User: The target is a PH domain-containing protein from Prochlorococcus.

Target sequence: MADKSAKWITALRDGIRRQCGDGWMVRGIGDGLLQRVQLTVRFDDGTRTSIILGPKAKTDPDFVPWIATSADWILKISTEISELMKDQSKGLADAYELVKQRNESGADGEFDWERLLKKFKSHKTSKSKNGARVWNRNYRTPLARTVVILTSQPEPSSGYTLLKALIERHGGEPGSTSRRLRIQYAAEFLRFAFKHGANRRWLPPEDLKTLIGEKSVDFTQNNVNTV

Starting minibinder: MNRLLSARSSGSSGGVDSIVALVLPDDEDDPRAAIVTQSDPRGLSRPRTYIVPKKDVLAFLDRLAREHPELADAIEELKRQYLR

The two are predicted to dock like this:
């Protein structure tokens, strides 16, 4: 490989070094139309381990080519791998398998959102004397809508985009009590999902204010809604 | 030294940016090209890769634009670069 690296390669390698460590390197390998992405880690004892990011078959639609537009994805995945290796004492290949599984949750045998909703209902209704009434009044409809979006095409990419879609289809006015509650109930369900094995991408934002929005100033609104 | 062309389309209502790329071989006898699509990398999307005959690149891009309207603006810009 020529050492006169393109700017995107230098920037990617700098990001890898900064976020993953000095012993981490990425490069393109192979010949022809598309190169594969190789991630290599050198450990303190001098040993080196390498993996290929993405499928090996270049005809696989999930193939990740060594080109400039792949750089942000390569950096992101490498960073996730490095965090898992540190947090869970995993080797490089094992950490990458976990990243793939976590990022493709539901891919083989799909995460069963409808089964989870039944479990969440049981959880909410068994914890309170009025649980069934609170469920029917507050949770049932917003969460049914949430599951419809989760199981629709195209699937949302994250908890944030899911909540945004919920608002766009079924959200009240910005800042309204009904919008706030729908978002809050859906977010509660997503946190429950994470505890039950859902992918981290489904976690809601910590701060829901941007999604809820703000009311117009209206001095008469509270008089109507306090009945 | 393959040739890379790429274009980005901004989400018109705060949507995720879309990217389309075309990889052309430097070997003129190689009859293949690659088309790679992805949404904004910050959105966790993975690249999708299609290997197509060079003679079919424009038809394939037109098909992608019909099947994926969010790519249409990026595809038009990519076609302008390709035909230049």
């Amino acid at each position: 490989m020529a050492d006169k690296s393109a700017k995107w390669i230098t920037a990617l390698r700098d990001g890898i070094r900064r976020q993953c460590g000095d012993g981490w390197m990425v490069r393109g390998i192979g010949d022809g139309l598309l190169q594969r992405v190789q991630l290599t880690v050198r450990f303190d004892d001098g040993t080196r381990t390498s993996i290929i990011l993405g499928p090996k078959a270049k005809t696989d639609p999930d193939f990740v080519p060594w080109i400039a537009t792949s750089a942000d994805w390569i950096l992101k995945i490498s960073t996730e791998i490095s965090e898992l290796m540190k947090d869970q004492s995993k080797g490089l290949a094992d950490a990458y398998e976990l990243v793939k599984q976590r990022n493709e949750s539901g891919a083989d045998g799909e995460f069963d959102w409808e089964r989870l909703l039944k479990k969440f209902k049981s959880h909410k209704t068994s914890k309170s004397k009025n649980g069934a009434r609170v469920w029917n009044r507050n949770y049932r409809t917003p969460l049914a809508r949430t599951v419809v979006i989760l199981t629709s095409q195209p699937e949302p990419s994250s908890g944030y985009t899911l909540l945004k879609a919920l608002i766009e289809r079924h959200g009240g006015e910005p800042g309204s009590t009904s919008r706030r509650l729908r978002i809050q109930y859906a977010a509660e369900f997503l946190r429950f999902a994470f505890k039950h094995g859902a992918n981290r991408r489904w976690l809601p934002p910590e701060d829901l204010k941007t999604l809820i929005g703000e009311k117009s100033v209206d001095f008469t609104q509270n008089n109507v809604n306090t009945v | 030294m393959n040739r890379l062309l790429s274009a980005r389309s901004s989400g018109s209502s705060g949507g995720v940016d879309s990217i389309v790329a075309l990889v052309l071989p430097d070997d003129e006898d190689d009859p293949r090209a690659a088309i790679v699509t992805q949404s904004d990398p910050r959105g966790l999307s993975r690249p999708r890769t299609y290997i197509v005959p060079k003679k079919d690149v424009l038809a394939f891009l037109d098909r992608l634009a019909r099947e994926h309207p969010e790519l249409a603006d990026a595809i038009e810009e990519l076609k302008r670069q390709y035909l230049r």

Advisor: Every structure and binding outcome here comes from computation, not experiment.

User: What happens with L24V/L44F?

Advisor: Binder Leu24, in strand 2, grazes target Leu33, while Leu44, in a loop, rests against target Lys76. The pair is computed to be strongly unfavorable. The model cannot place this candidate reliably, so neither replacement can be singled out. The starting design remains the baseline.

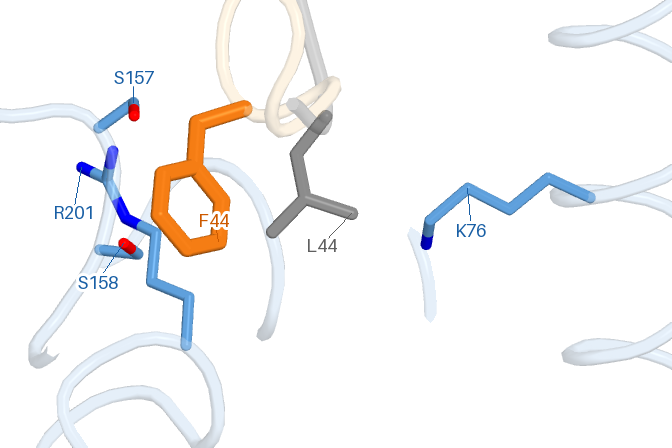
L44F is overlaid on the starting pose near target Lys76 and Arg201, with the old side chain gray, the new one orange and target residues blue. In every panel, a dashed line is a polar contact in that particular model; the text goes by what most predictions agree on, which may be fewer bonds.

User: What about P47V?

Advisor: Pro47, in binder strand 4, lies against target Trp73. This candidate outperforms the start in silico and becomes the baseline. Val47 keeps Trp73 and adds target Val64, probably because its branched nonpolar side chain fits this hydrophobic patch better. Binder Leu4 also gains target Ala68, while binder Arg46 loses its packing with target Asp62.

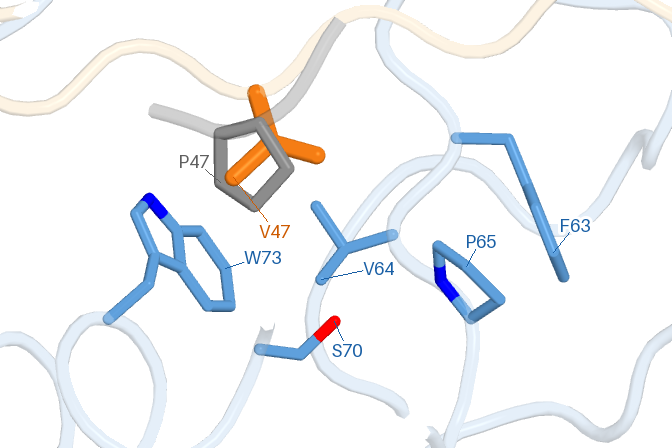
P47V is shown among target Phe63, Val64, Pro65, Ser70 and Trp73.

User: With Val47 carried forward, how does R48I/I51D fare?

Advisor: Both sit in binder strand 4. Arg48 leans on target Pro61, hydrogen-bonds to its backbone and forms a salt bridge with target Asp62; Ile51 contacts target Leu34. The candidate is far less likely to bind, by the model, and has no dependable pose. Removing the salt bridge or putting a charge beside a leucine could each be costly.

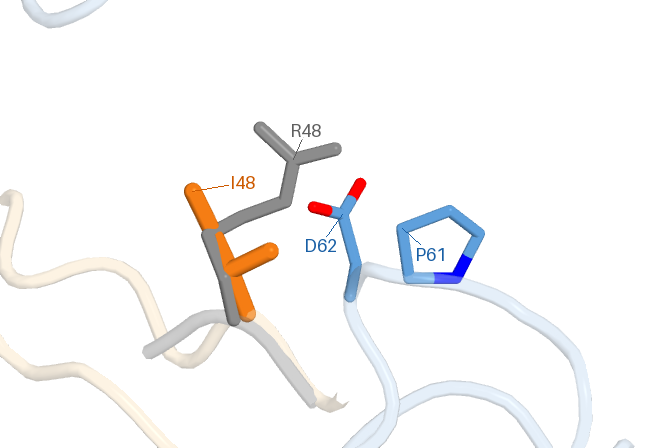
R48I is overlaid on the baseline pose beside target Pro61 and Asp62.

User: And A21V/I51L?

Advisor: Binder Ala21, in strand 2, skims target Ile67 and Thr69, and Ile51 meets target Leu34. Together the replacements are predicted to impair binding greatly. Val21 gains no firmer contact, and Leu51 only brushes the target around Leu34 and Lys58. The binder moves, its Ile19 leaving target Thr69 and its Val23 leaving target Ile67. Both replacements stay nonpolar, which suggests a problem of shape.

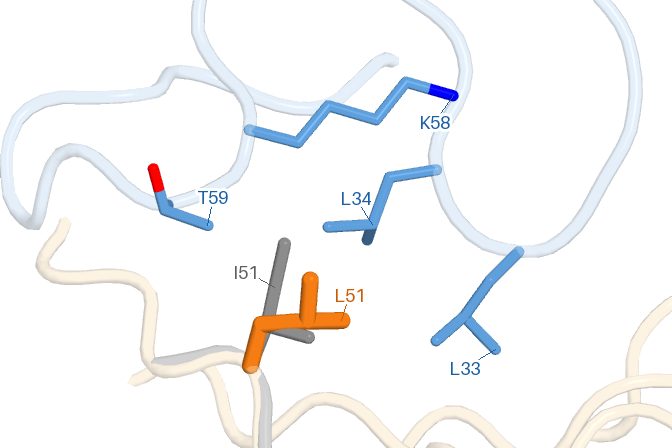
I51L appears near target Leu34 and Lys58, with the old binder overlaid on the new pose.

User: What does V23I do?

Advisor: Val23, in binder strand 2, nestles among target Leu33, Leu34 and Ile67. Isoleucine underperforms it by a wide margin in silico. It keeps those partners, but the pose changes: binder Val47 loses target Val64 and Trp73, and binder Thr49 loses its backbone hydrogen bond to target Pro61. The extra bulk may push strand 4 out of alignment.

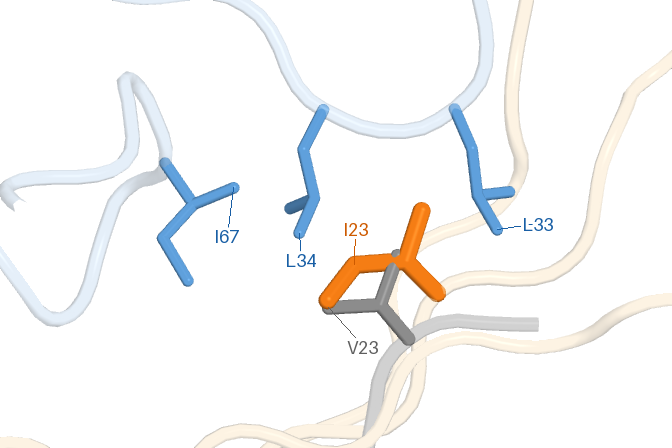
V23I is shown with target Leu33, Leu34 and Ile67.

User: How about V47Q?

Advisor: Binder Val47 spans target Val64 and Trp73. Glutamine there is computed to be highly unfavorable. It makes only glancing contacts, including with Trp73, and in the altered pose binder Ile51 comes off target Leu34. A flexible polar amide seems a poor match for this hydrophobic patch.

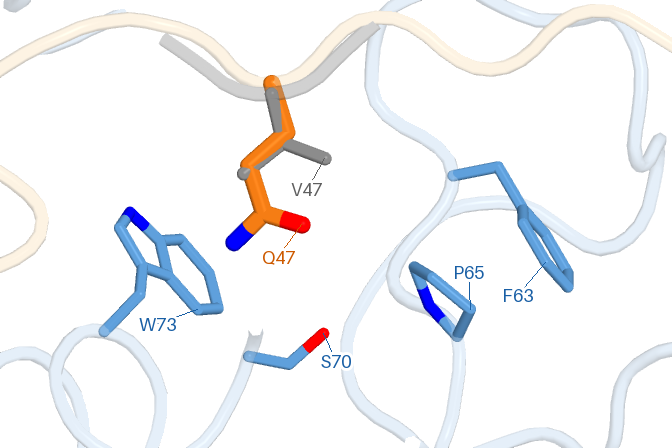
V47Q appears near target Pro65, Ser70 and Trp73, with the old binder overlaid on the new pose.

User: And V23L?

Advisor: This again replaces the binder valine touching target Leu33, Leu34 and Ile67. By the model, binding becomes much less likely, and no trustworthy pose emerges. Taken with isoleucine, this suggests the site has little room for anything larger than valine.

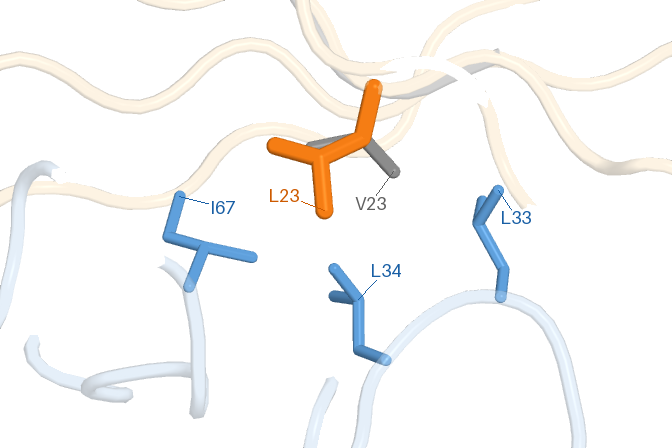
V23L is overlaid on the baseline pose among target Leu33, Leu34 and Ile67.

User: What comes of L44D?

Advisor: In the current baseline, the binder's loop residue Leu44 rests on target Ala107. Aspartate is predicted to impair binding severely. It contacts target Arg200 instead, and the binder repositions, with its Leu4 losing target Ala68 and its Val23 losing target Ile67. The new contact apparently cannot make up for the lost nonpolar packing.

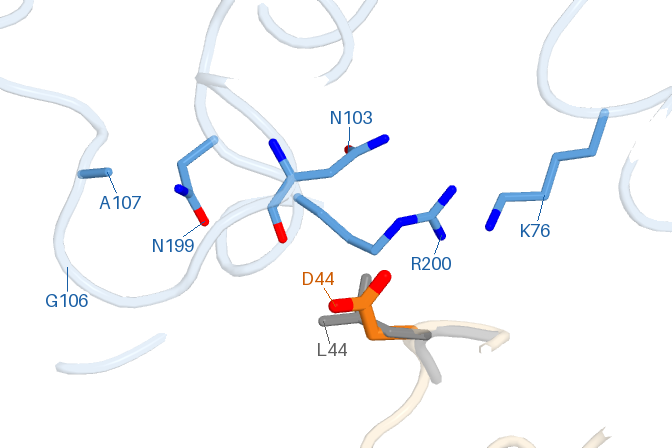
L44D is shown near target Lys76, Ala107 and Arg200.

User: What about R32E?

Advisor: Arg32, in binder strand 3, only just reaches target Leu33. Reversing its charge is computed to be very unfavorable. Glu32 makes the same faint contact, so the contacts do not explain the result.

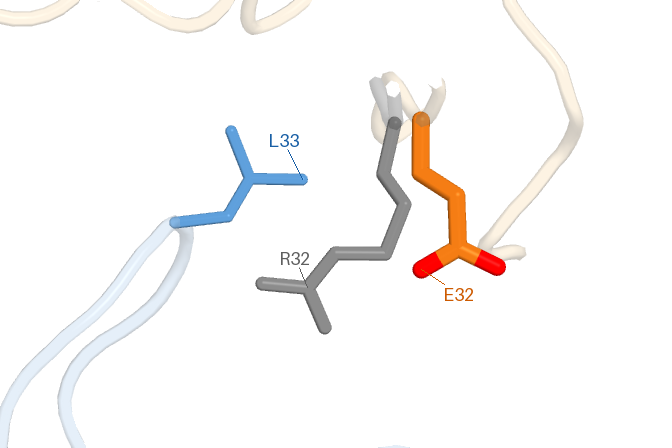
R32E is shown beside target Leu33.

User: How does R32P/S45A turn out?

Advisor: Binder Arg32 grazes target Leu33, and Ser45, in a binder loop, grazes target Trp73. The candidate heavily underperforms the baseline in silico. Ala45 settles against Trp73, but Pro32 has no consistent partner. In the shifted pose, binder Asn2 loses its hydrogen bonds to the backbone of target Gly32 and Leu33, and binder Leu4 leaves target Ile67. Proline may distort strand 3, though its effect is not isolated.

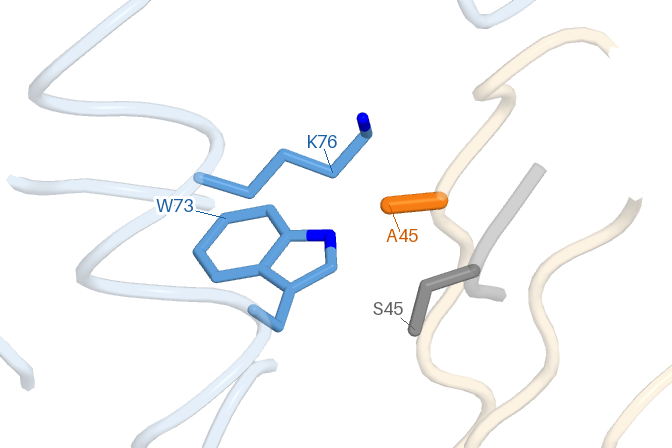
S45A is shown with target Trp73 and Lys76.

User: And L4M?

Advisor: Leu4, in binder strand 1, sits against target Ile67 and Ala68. Methionine makes the design far less likely to bind, by the model. It retains both partners, but the binder shifts. Despite a new backbone hydrogen bond to target Pro61, binder Val47 loses target Val64, while binder Val23 and Val36 lose target Ile67 and Pro65, respectively. Leucine's branched shape may help seat the neighboring strands.

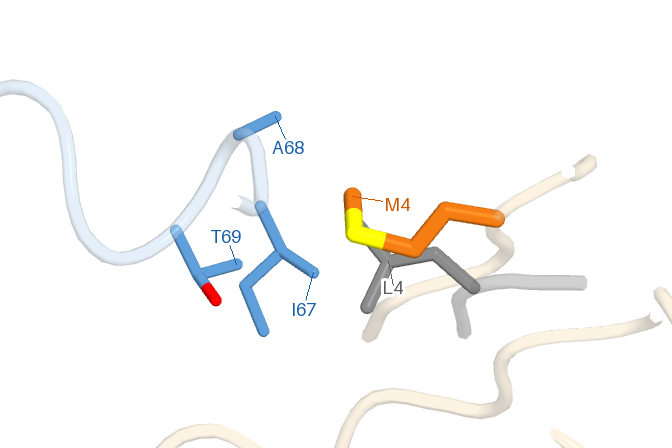
L4M is shown beside target Ile67, Ala68 and Thr69.

User: What is the effect of P25L?

Advisor: Pro25, in a binder loop, contacts target Leu33. The replacement is predicted to impair binding. Leu25 meets target Leu34 instead, binder Asn2 loses its hydrogen bonds to the target backbone, and binder Leu4 loses target Ile67. Proline's rigidity plausibly helps hold this edge of the interface in place.

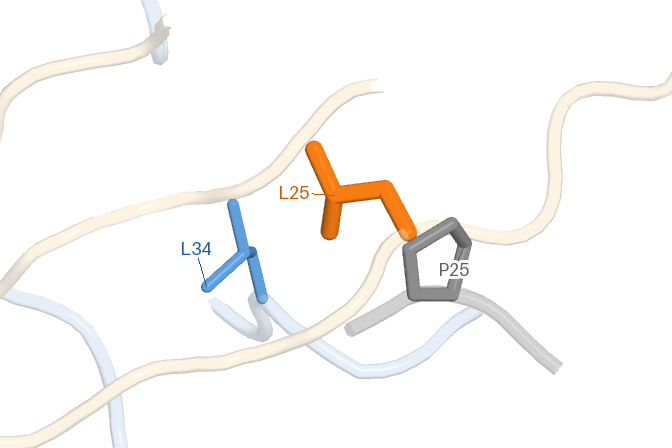
P25L appears beside target Leu34, with the old binder overlaid on the new pose.

User: How about L44H/V47F?

Advisor: Binder Leu44 touches target Ala107, and binder Val47 touches target Val64 and Trp73. This combination is computed to be strongly unfavorable. His44 keeps Ala107, while Phe47 lies against target Pro65, Ser70 and Trp73 but gives up Val64. Binder Ile51 also loses target Leu34. The phenyl ring may be too large for valine's niche, although histidine could contribute.

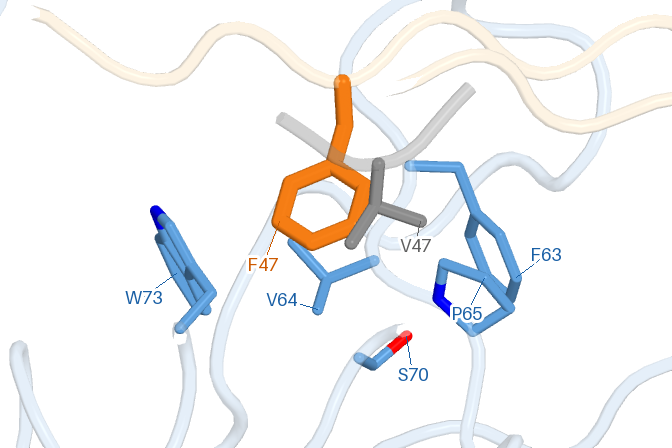
V47F is shown among target Val64, Pro65, Ser70 and Trp73.

User: What does A33E do?

Advisor: Ala33, in binder strand 3, lightly touches target Leu33. With glutamate, the candidate greatly underperforms in silico and cannot be placed with confidence. A longer, charged side chain is probably hard to accommodate beside that leucine.

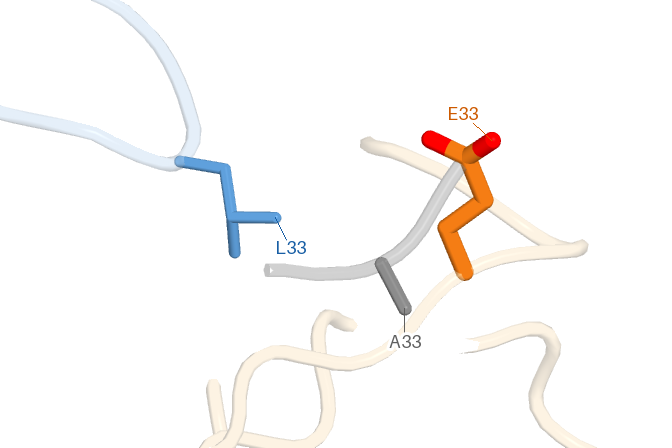
A33E is shown next to target Leu33.

User: And R46Y/I51S?

Advisor: In binder strand 4, Arg46 skims target Ala107 and Ile51 rests on target Leu34. The model rates this candidate much less likely to bind and finds no reliable arrangement. Serine may be too short to reach Leu34, or tyrosine may fit poorly; the pair cannot tell these apart.

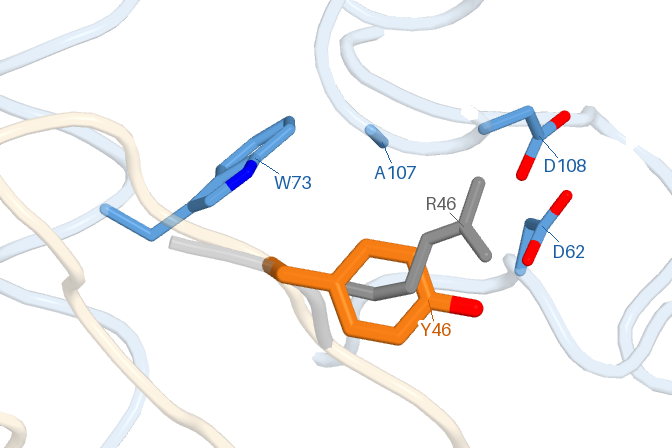
R46Y is overlaid on the baseline pose near target Asp62, Trp73 and Ala107.

User: What happens with R46E/R48E?

Advisor: Binder Arg46 has only its faint contact with target Ala107, whereas Arg48 engages target Pro61 and pairs with target Asp62. The double charge reversal is predicted to impair binding drastically, leaving no credible pose. Repulsion from target Asp62 and perhaps nearby Asp108 is a likely cause.

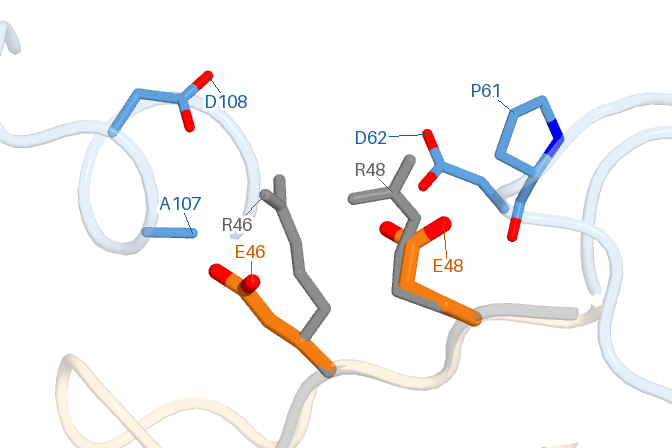
R46E and R48E are overlaid on the baseline pose near target Pro61, Asp62, Ala107 and Asp108.

User: How does Q38Y/I51Q fare?

Advisor: Gln38, in binder strand 3, brushes target Thr69, Ser70 and Trp73, and binder Ile51 contacts target Leu34. The pair is computed to be favorable and joins Val47 in the baseline. Tyr38 lies against target Asp72 and Trp73, while Gln51 keeps Leu34 and hydrogen-bonds to the backbone of target Lys58.

As the pose adjusts, binder Asp40 forms a salt bridge with target Lys76 and binder Ala21 meets target Thr69, although some packing is lost, including binder Val23 on target Ile67. Tyrosine plausibly covers more of the target helix, and glutamine can combine packing with a polar bond, but neither can be credited alone.

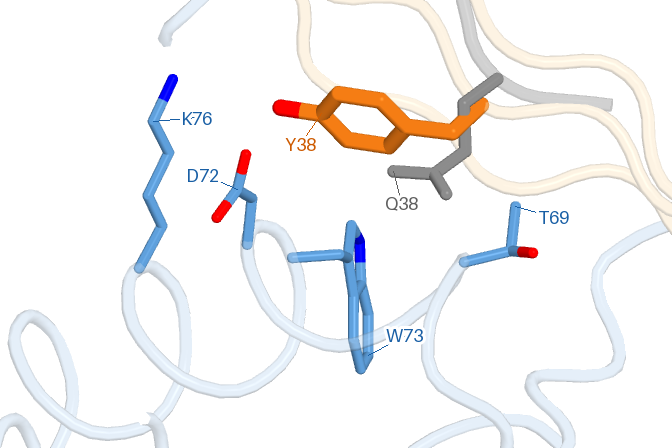
Q38Y appears near target Asp72, Trp73 and Lys76, with the old binder overlaid on the new pose.

User: On that baseline, what about N2L?

Advisor: Asn2, in a binder loop, rests against target Leu33 and hydrogen-bonds to its backbone. The candidate underperforms sharply in silico. Leu2 merely grazes Leu33, binder Gln51 loses target Leu34, and binder Leu44 loses target Arg201. Leucine's side chain cannot hydrogen-bond, so the replacement probably removes an anchor.

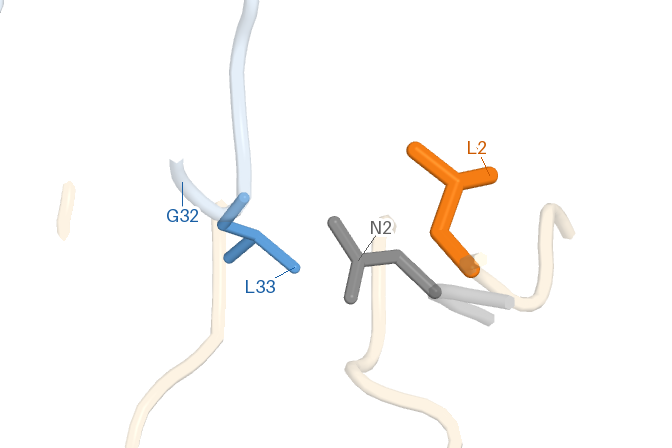
N2L is shown with target Gly32 and Leu33.

User: Which design comes out best overall?

Advisor: The one carrying Q38Y/P47V/I51Q. It is far more likely to bind than the start, by the model, and its interface is predicted with confidence.

Its sequence: MNRLLSARSSGSSGGVDSIVALVLPDDEDDPRAAIVTYSDPRGLSRVRTYQVPKKDVLAFLDRLAREHPELADAIEELKRQYLR

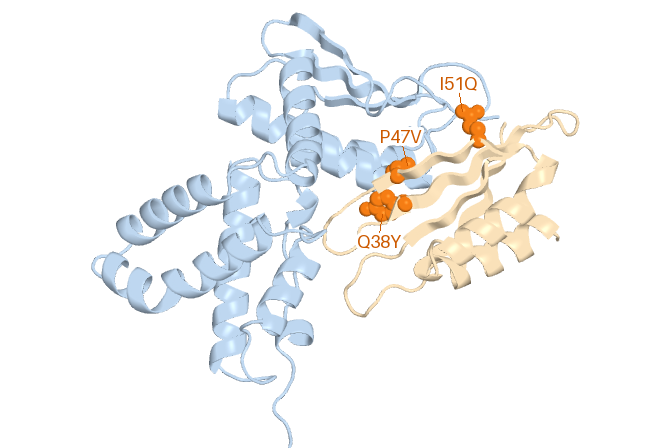
The whole complex shows the target in pale blue and the binder in pale orange, with the Q38Y/P47V/I51Q side chains as orange spheres.

User: What does this target want from a binder?

Advisor: The predictions favor closely fitted nonpolar side chains at the center: binder Val47 on target Val64 and Trp73, binder Val23 and Pro25 at the target's Leu33 and Leu34 loop, and binder Leu4 and Val36 on target Ile67.

Around these, they favor hydrogen bonds to the target backbone, from binder Asn2 to Leu33 and from binder Thr49 to Pro61 and Phe63, plus a positive binder Arg48 facing target Asp62. An aromatic Tyr38 and a long, neutral, polar Gln51 on the binder are favored as a pair, reaching target Trp73 and Lys58, respectively.

They argue against enlarging binder Val23, replacing Asn2 with leucine, Leu4 with methionine or Pro25 with leucine, putting glutamine at 47, or adding acidic side chains at 32, 33 or 44, or at 46 and 48 together. Even a conservative replacement can keep its own partners while dislodging distant ones, so the predictions favor side chains that suit the seating of the whole binder.